# A nanobody against the helical surface of toxin YkfI

The nanobody in this study covered a mostly helical surface of YkfI, a toxin from Enterobacterales. On this surface, alanine, leucine and isoleucine side chains lie among aspartates, a glutamate and lysines. All the structures and effects reported here come from computational prediction, not measurement.

Target sequence: MMQTQQFWQATASALLARHFGLTLNDTDLCDEACVDALQKAGIKPFEAINDLVDKYHLTHLDGAAYRPRSPYLTAADELIAGLEAGATLGFIGHP

Starting nanobody: DVQLVESGGGLVQPGGSLRLSCAASESLADIGILAWYRQGPGEQRELVAVIMWSDKQYYADSVKGRFTISRDNAKNMVYLLMSNLRPEDTAVYYCNRLSRDPWGQGTQVTVSS

Co-folded model of the target and the binder:
């Protein structure tokens, strides 16, 4: 079922864009085989992206006016991104 | 290009234990996510375990509680410790960077009485 994989990838895309200004194509997460493997392992989008934070030393877009406690995403960040992703995917199918 | 070489397979009785090894040609600190896969007779290759760069570990439901993935960055090694082995664990086991070509030769694990 490709819709669950599609939702995973859309959520990852929203997280990358919102927090780091990146796209899927900037990462291995554009590779559907990679996404499928992560999803089948039960690894959530924010968890996979946190590994990229460690690999590439990513920092959040929101810098000067706010002092983030951690460079890592949380489950709450993903919940918000998932709502955005669900709205996008649910409303894209036009005749 | 990173080469990953699997070893440690063999013939083992049900209930037995075995440790597989995956040797990397480059520093594991630069590689990121590593995984073990397996392919049984007449089956598709399936994910078994993942170790993230942050050392978080994830497992397929069929092996949870029995298998442990670990790595030693100083030795450039990833391991799969398999306990309480069952005949259905019989497969060629591969280590890979999340389903990326090329695959190694794998190491055969056979669980038979």

Residues are numbered sequentially along each chain, not by an antibody scheme. The starting design could not be placed on the target with confidence. Each variant carried one substitution and was compared with the baseline, the best design up to that point.

## 1. I33R

The CDR1 substitution I33R ranked better than the start and became the baseline. Where isoleucine had given no reliable model, arginine formed salt bridges with target D28 and D51, lay against L38 and hydrogen-bonded to the A48 backbone. Its long, positively charged side chain plausibly suited a site with both acidic and nonpolar groups.

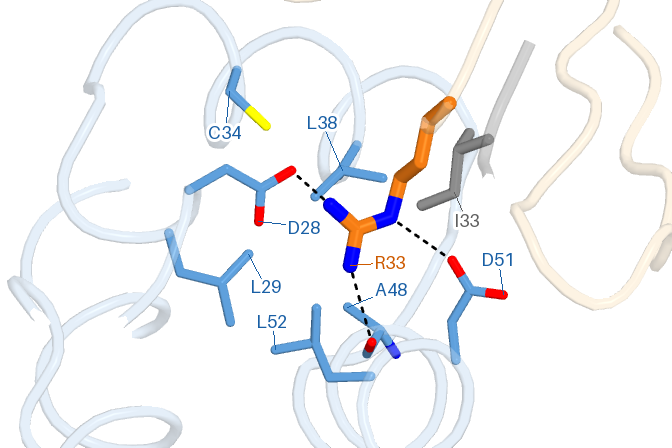
I33R near target D28, L38, A48 and D51, with the old side chain gray, the new one orange and target residues blue. Throughout, dashed lines are the polar contacts of just the one model drawn; the text goes by what most predictions agree on, which may be fewer bonds.

## 2. Y58G

With Y58G in CDR2, predicted binding was greatly improved, and the substitution was kept. Tyrosine had rested on target I43, whereas glycine only grazed A41 and I43. Binder S54 lost its packing with target D54, but framework L47 now met target A37 and K40, and binder V50 met A41. Removing the ring probably let these neighboring hydrophobic side chains settle onto the helix.

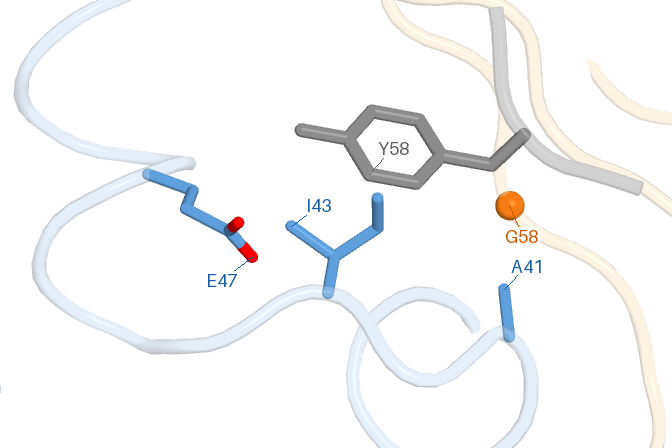
Y58G beside target A41, I43 and E47.

## 3. D30N

D30N, in CDR1, was predicted to be neutral and was not kept. Aspartate and asparagine both made only glancing contact with target K55, suggesting that the negative charge contributed little.

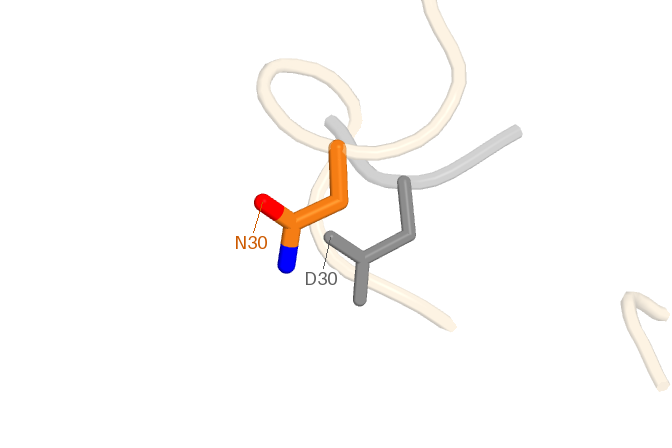
D30N, with no target residue close enough to be drawn.

## 4. Y59S

The CDR2 variant Y59S scored level with the baseline, which stayed in place. Serine preserved the backbone-to-backbone hydrogen bond that tyrosine had made with target A41, a bond that needs no particular side chain. Binder M52 lost contact with target L38 at no evident cost.

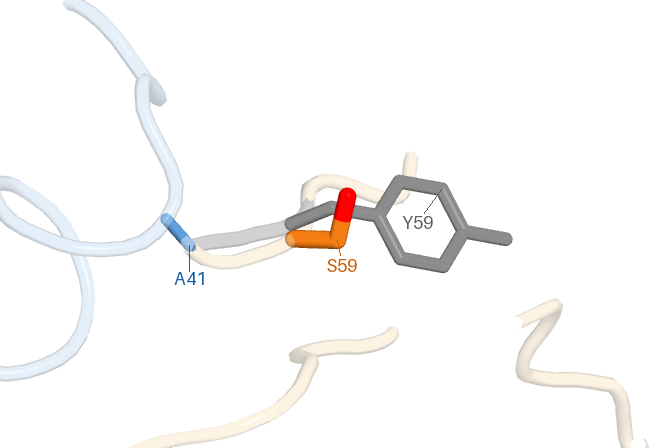
Y59S beside target A41.

## 5. L98E

L98E, in CDR3, ranked worse and was discarded. Leucine had covered target C34, A37 and L38, while glutamate merely brushed D31, C34 and L38. Binder R33 also lost its hydrogen bond to target A48. A polar side chain was probably a poor replacement on this nonpolar patch.

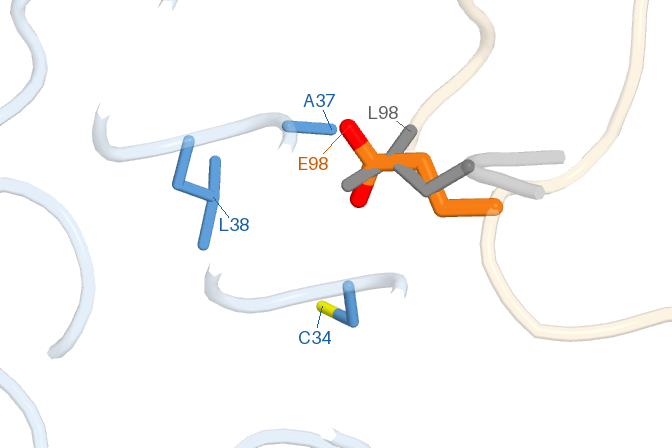
L98E near target C34, A37 and L38.

## 6. Y59V

Y59V left predicted binding unchanged and was set aside. Like tyrosine and serine, the branched valine maintained the main-chain bond to target A41. Binder M52 again parted from target L38 without apparent penalty.

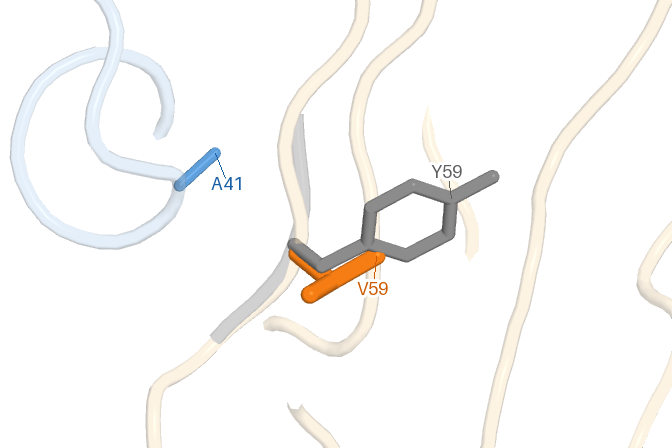
Y59V beside target A41.

## 7. Q57P

Q57P, in CDR2, ranked alongside the baseline and did not replace it. Both glutamine and proline only skimmed target I43, and the contact of binder M52 with target L38 was lost once more. The loop apparently tolerated proline's restricted backbone here.

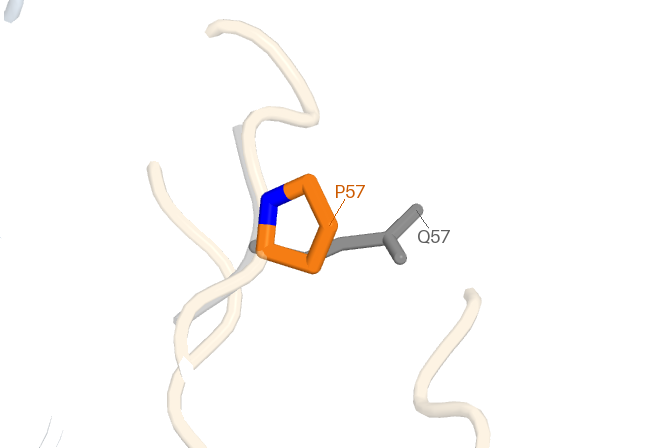
Q57P, with no target residue close enough to be drawn.

## 8. K56D

The CDR2 charge reversal K56D was predicted to be deleterious and was dropped. Lysine had lain along target I43 and E47 and formed a salt bridge with E47, whereas aspartate held no persistent contact. Being shorter and of the same charge as E47, it could presumably replace neither the packing nor the ion pair.

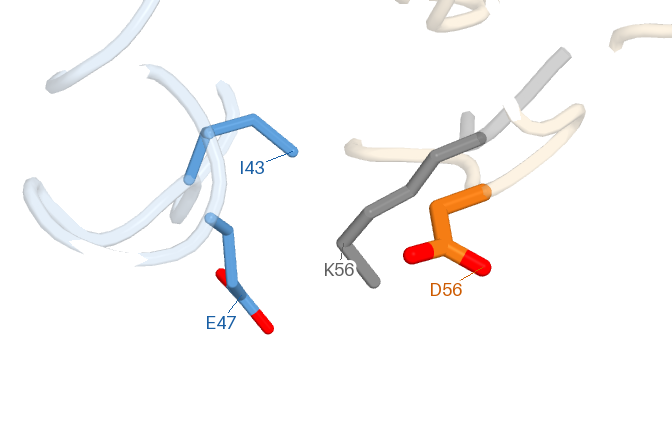
K56D near target I43 and E47.

## 9. R100E

For R100E, in CDR3, predicted binding was unchanged, and arginine was retained. It had made only marginal contact with target D31, and glutamate put a like charge near that residue. Any repulsion seemed to matter little, perhaps because a flexible side chain can remain well solvated.

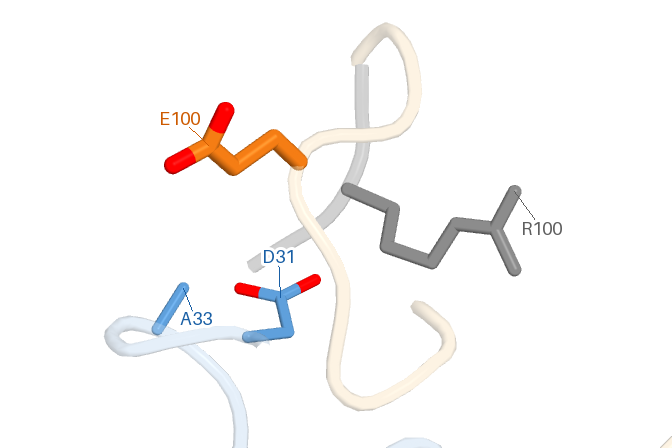
R100E near target D31 and A33.

## 10. Y59F

Y59F was predicted to be neutral, so the baseline stood. Removing the hydroxyl left the backbone bond to target A41 intact. With serine, valine and phenylalanine all tolerated, this position appeared to bind through its main chain.

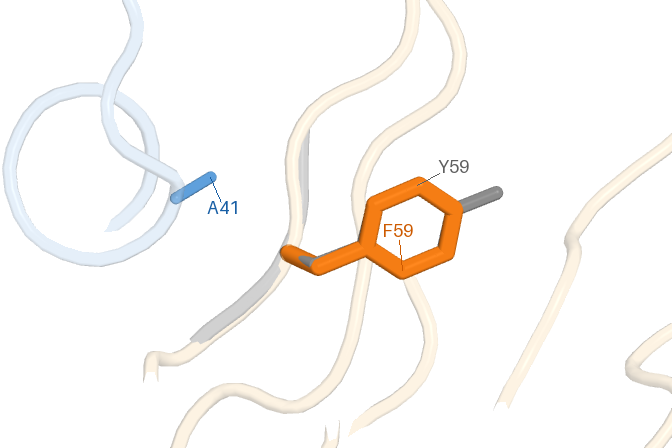
Y59F beside target A41.

## 11. S99L

The CDR3 variant S99L scored below the baseline and was rejected. Serine had scarcely reached target A33, while leucine packed against it. The contacts did not explain the decline, but the case showed that added hydrophobic contact need not improve a design.

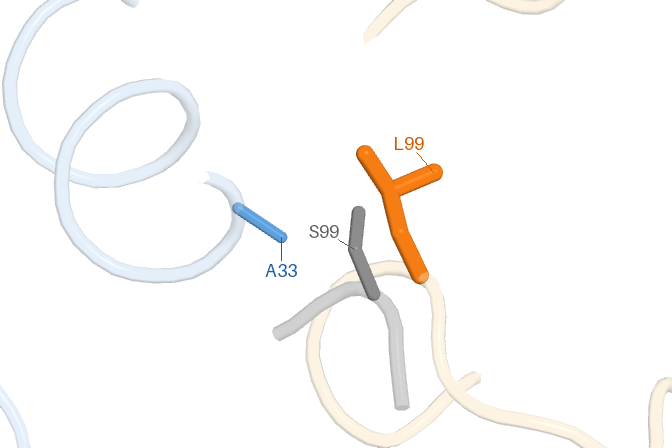
S99L beside target A33.

## 12. L98N

L98N reduced predicted binding and was not carried forward. Asparagine gave up leucine's packing against target C34, A37 and L38 and only grazed D31. Binder R100 gained contact with target D31, but binder R33 again lost its bond to target A48. Since a neutral amide also fared worse than leucine, lost hydrophobic contact explained both position 98 variants better than charge did.

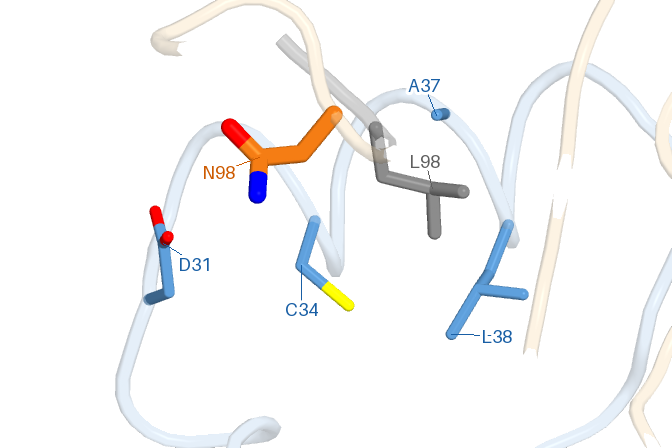
L98N near target D31, C34, A37 and L38.

## 13. D30V

D30V ranked about the same as the baseline and was not adopted. Valine, like aspartate, stayed at the fringe of target K55, and a new contact between binder V50 and target I43 brought no clear benefit. Acidic, polar and nonpolar side chains thus served equally at position 30.

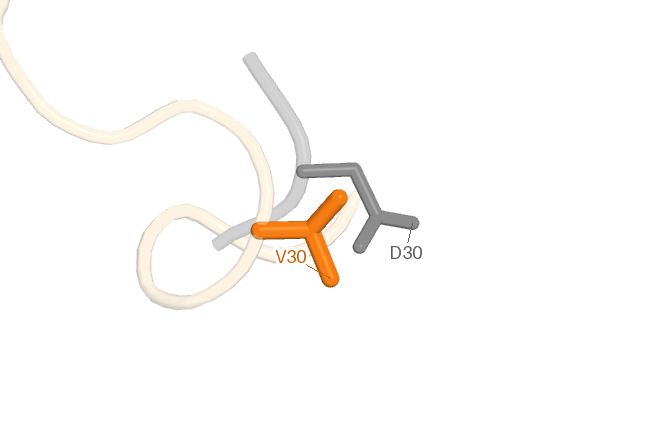
D30V, with no target residue close enough to be drawn.

## 14. M52F

M52F, in CDR2, scored far below the baseline and was discarded. Methionine had nestled among target L38, I43, A48 and D51, but with phenylalanine the complex could no longer be modelled with confidence. A rigid ring may not have fitted the space that a slender, flexible chain had filled.

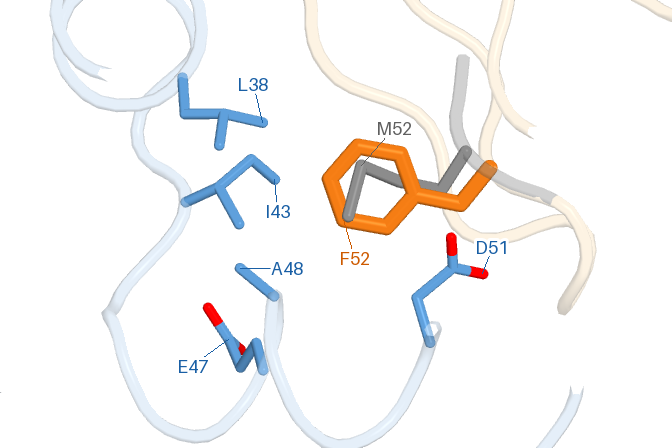
M52F among target L38, I43, E47, A48 and D51.

## 15. R33G

With R33G, predicted binding was reduced, and arginine stayed. The salt bridges to target D28 and D51 and the hydrogen bond to A48 disappeared, leaving a faint contact with D51. Binder W53 also came away from target K55, although binder V50 gained contact with target I43. Glycine may have left a gap or made CDR1 too flexible.

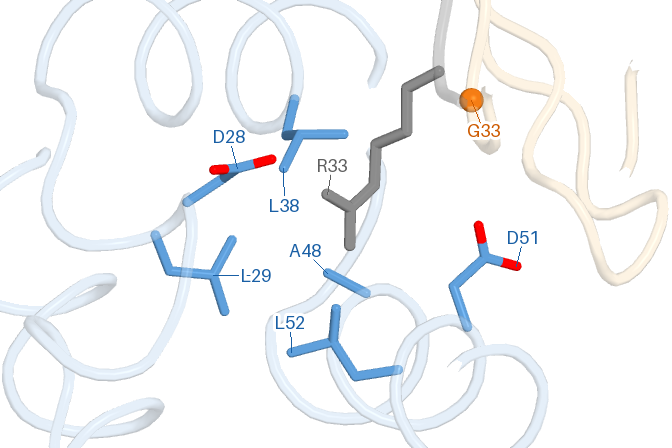
R33G near target D28, L38, A48 and D51.

## 16. R33V

R33V was predicted to be neutral and did not displace the baseline. Valine, like glycine, lost arginine's polar contacts and only brushed target D51, and binder V50 again met target I43. This time, however, binder W53 stayed against target K55, and binder R100 formed a salt bridge with target D28, possibly compensating. Arginine was therefore not essential in this background. The starting isoleucine, though similar to valine, had been assessed only with Y58 still present.

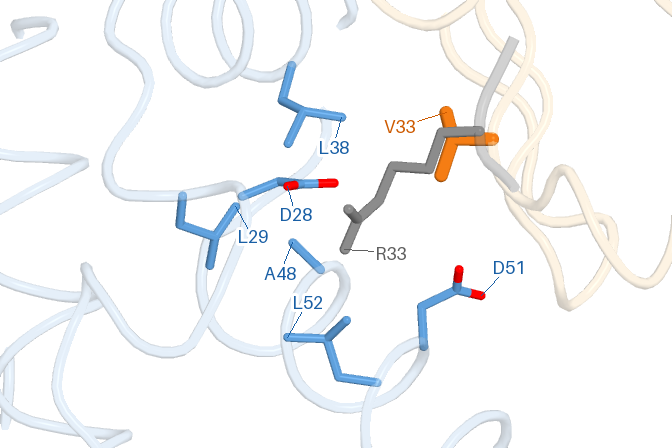
R33V near target D28, L38, A48 and D51.

## 17. G32N

The CDR1 variant G32N scored above the baseline and replaced it. Glycine had hardly reached target K55, whereas asparagine hydrogen-bonded to D28 and K55 and lay against D28. An amide both donates and accepts hydrogen bonds, which probably suited this pair of opposite charges.

Elsewhere, binder V50 gained packing with target A37 and I43. The design improved even though binder R33 lost its salt bridge to target D51, binder M52 left target L38, and binder K56 left target I43.

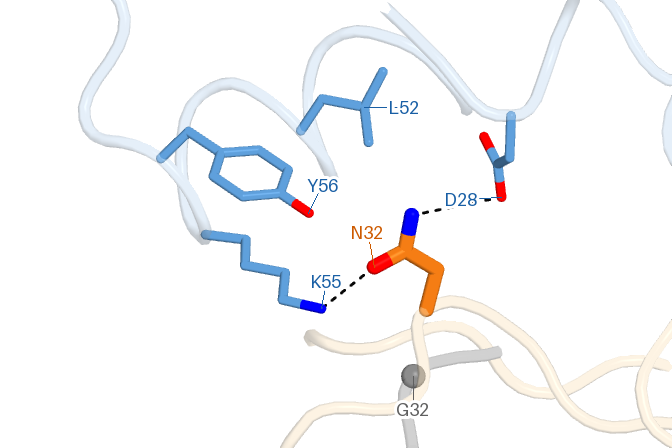
G32N near target D28, L52, K55 and Y56.

## 18. S54T

S54T, in CDR2, ranked worse and was dropped. Threonine kept serine's backbone and side-chain hydrogen bonds to target D51 and added packing against D51 and D54. Binder R33 regained its bridge to target D51, and binder N32 leaned on target K55. However, N32 lost its hydrogen bond and packing with target D28, and binder V50 left target A37. The extra methyl group may have shifted the nanobody enough to outweigh the local gains.

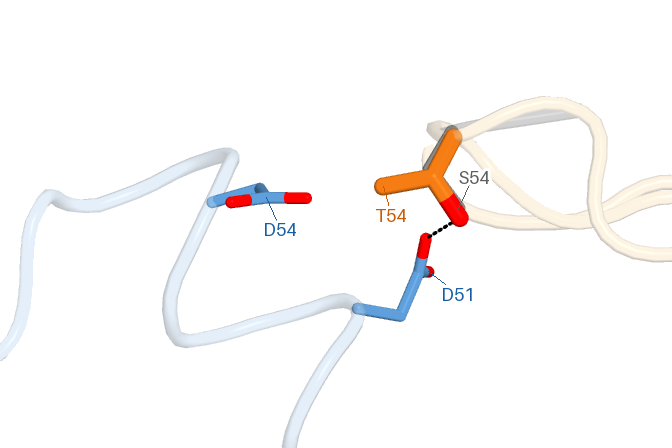
S54T beside target D51 and D54.

## 19. R100K

R100K left predicted binding unchanged and was not kept. In this baseline arginine formed a salt bridge with target D31, and lysine did the same. Binder N32 lost its packing with target D28, as did binder V50 with target A37, without evident cost.

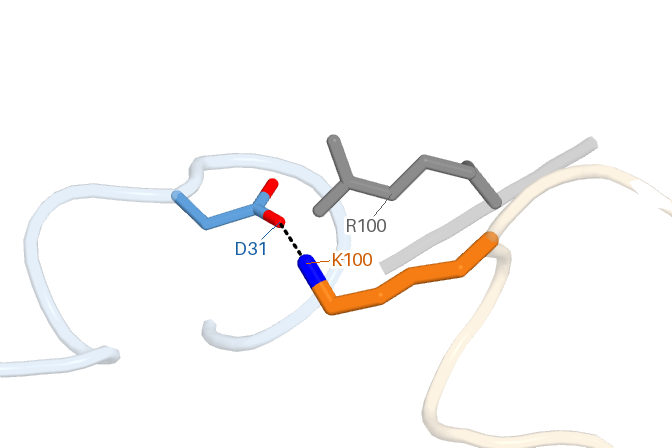
R100K beside target D31.

## The final design

The best design combined I33R, Y58G and G32N. It ranked far better than the start, and its interface was predicted with confidence.

Final nanobody: DVQLVESGGGLVQPGGSLRLSCAASESLADINRLAWYRQGPGEQRELVAVIMWSDKQGYADSVKGRFTISRDNAKNMVYLLMSNLRPEDTAVYYCNRLSRDPWGQGTQVTVSS

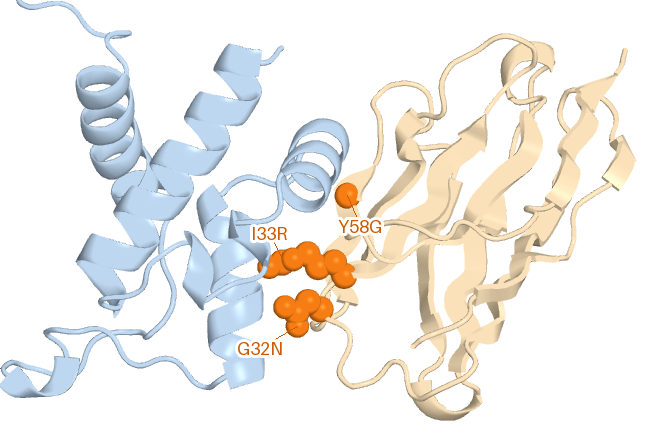
The whole final complex, with the target pale blue, the binder pale orange and side chains that differ from the start shown as orange spheres.

## What the target wants from a binder

The predictions favored close hydrophobic contact with target C34, A37, L38, A41, I43 and A48. Binder L47, V50, M52 and L98 supplied much of it, and glycine in place of tyrosine at binder position 58 apparently gave L47 and V50 room to approach. Position 52 favored flexible methionine over phenylalanine, and position 98 favored leucine over polar residues.

Around this patch, the predictions favored complementary polar groups: binder N32 between target D28 and K55, the small S54 against target D51, and a positive K56 against target E47. Binder W53 bonded to target D51 through its backbone and rested on D54 and K55, although it was never varied. Position 33 favored arginine, which paired with target D28, but also accepted valine. Binder positions 30, 57, 59 and 100 tolerated every substitution tried.

The changes to avoid, according to the predictions, were added bulk at binder positions 52, 54 and 99, a return to tyrosine at 58, an acid at 56, a polar residue at 98 and glycine at 33.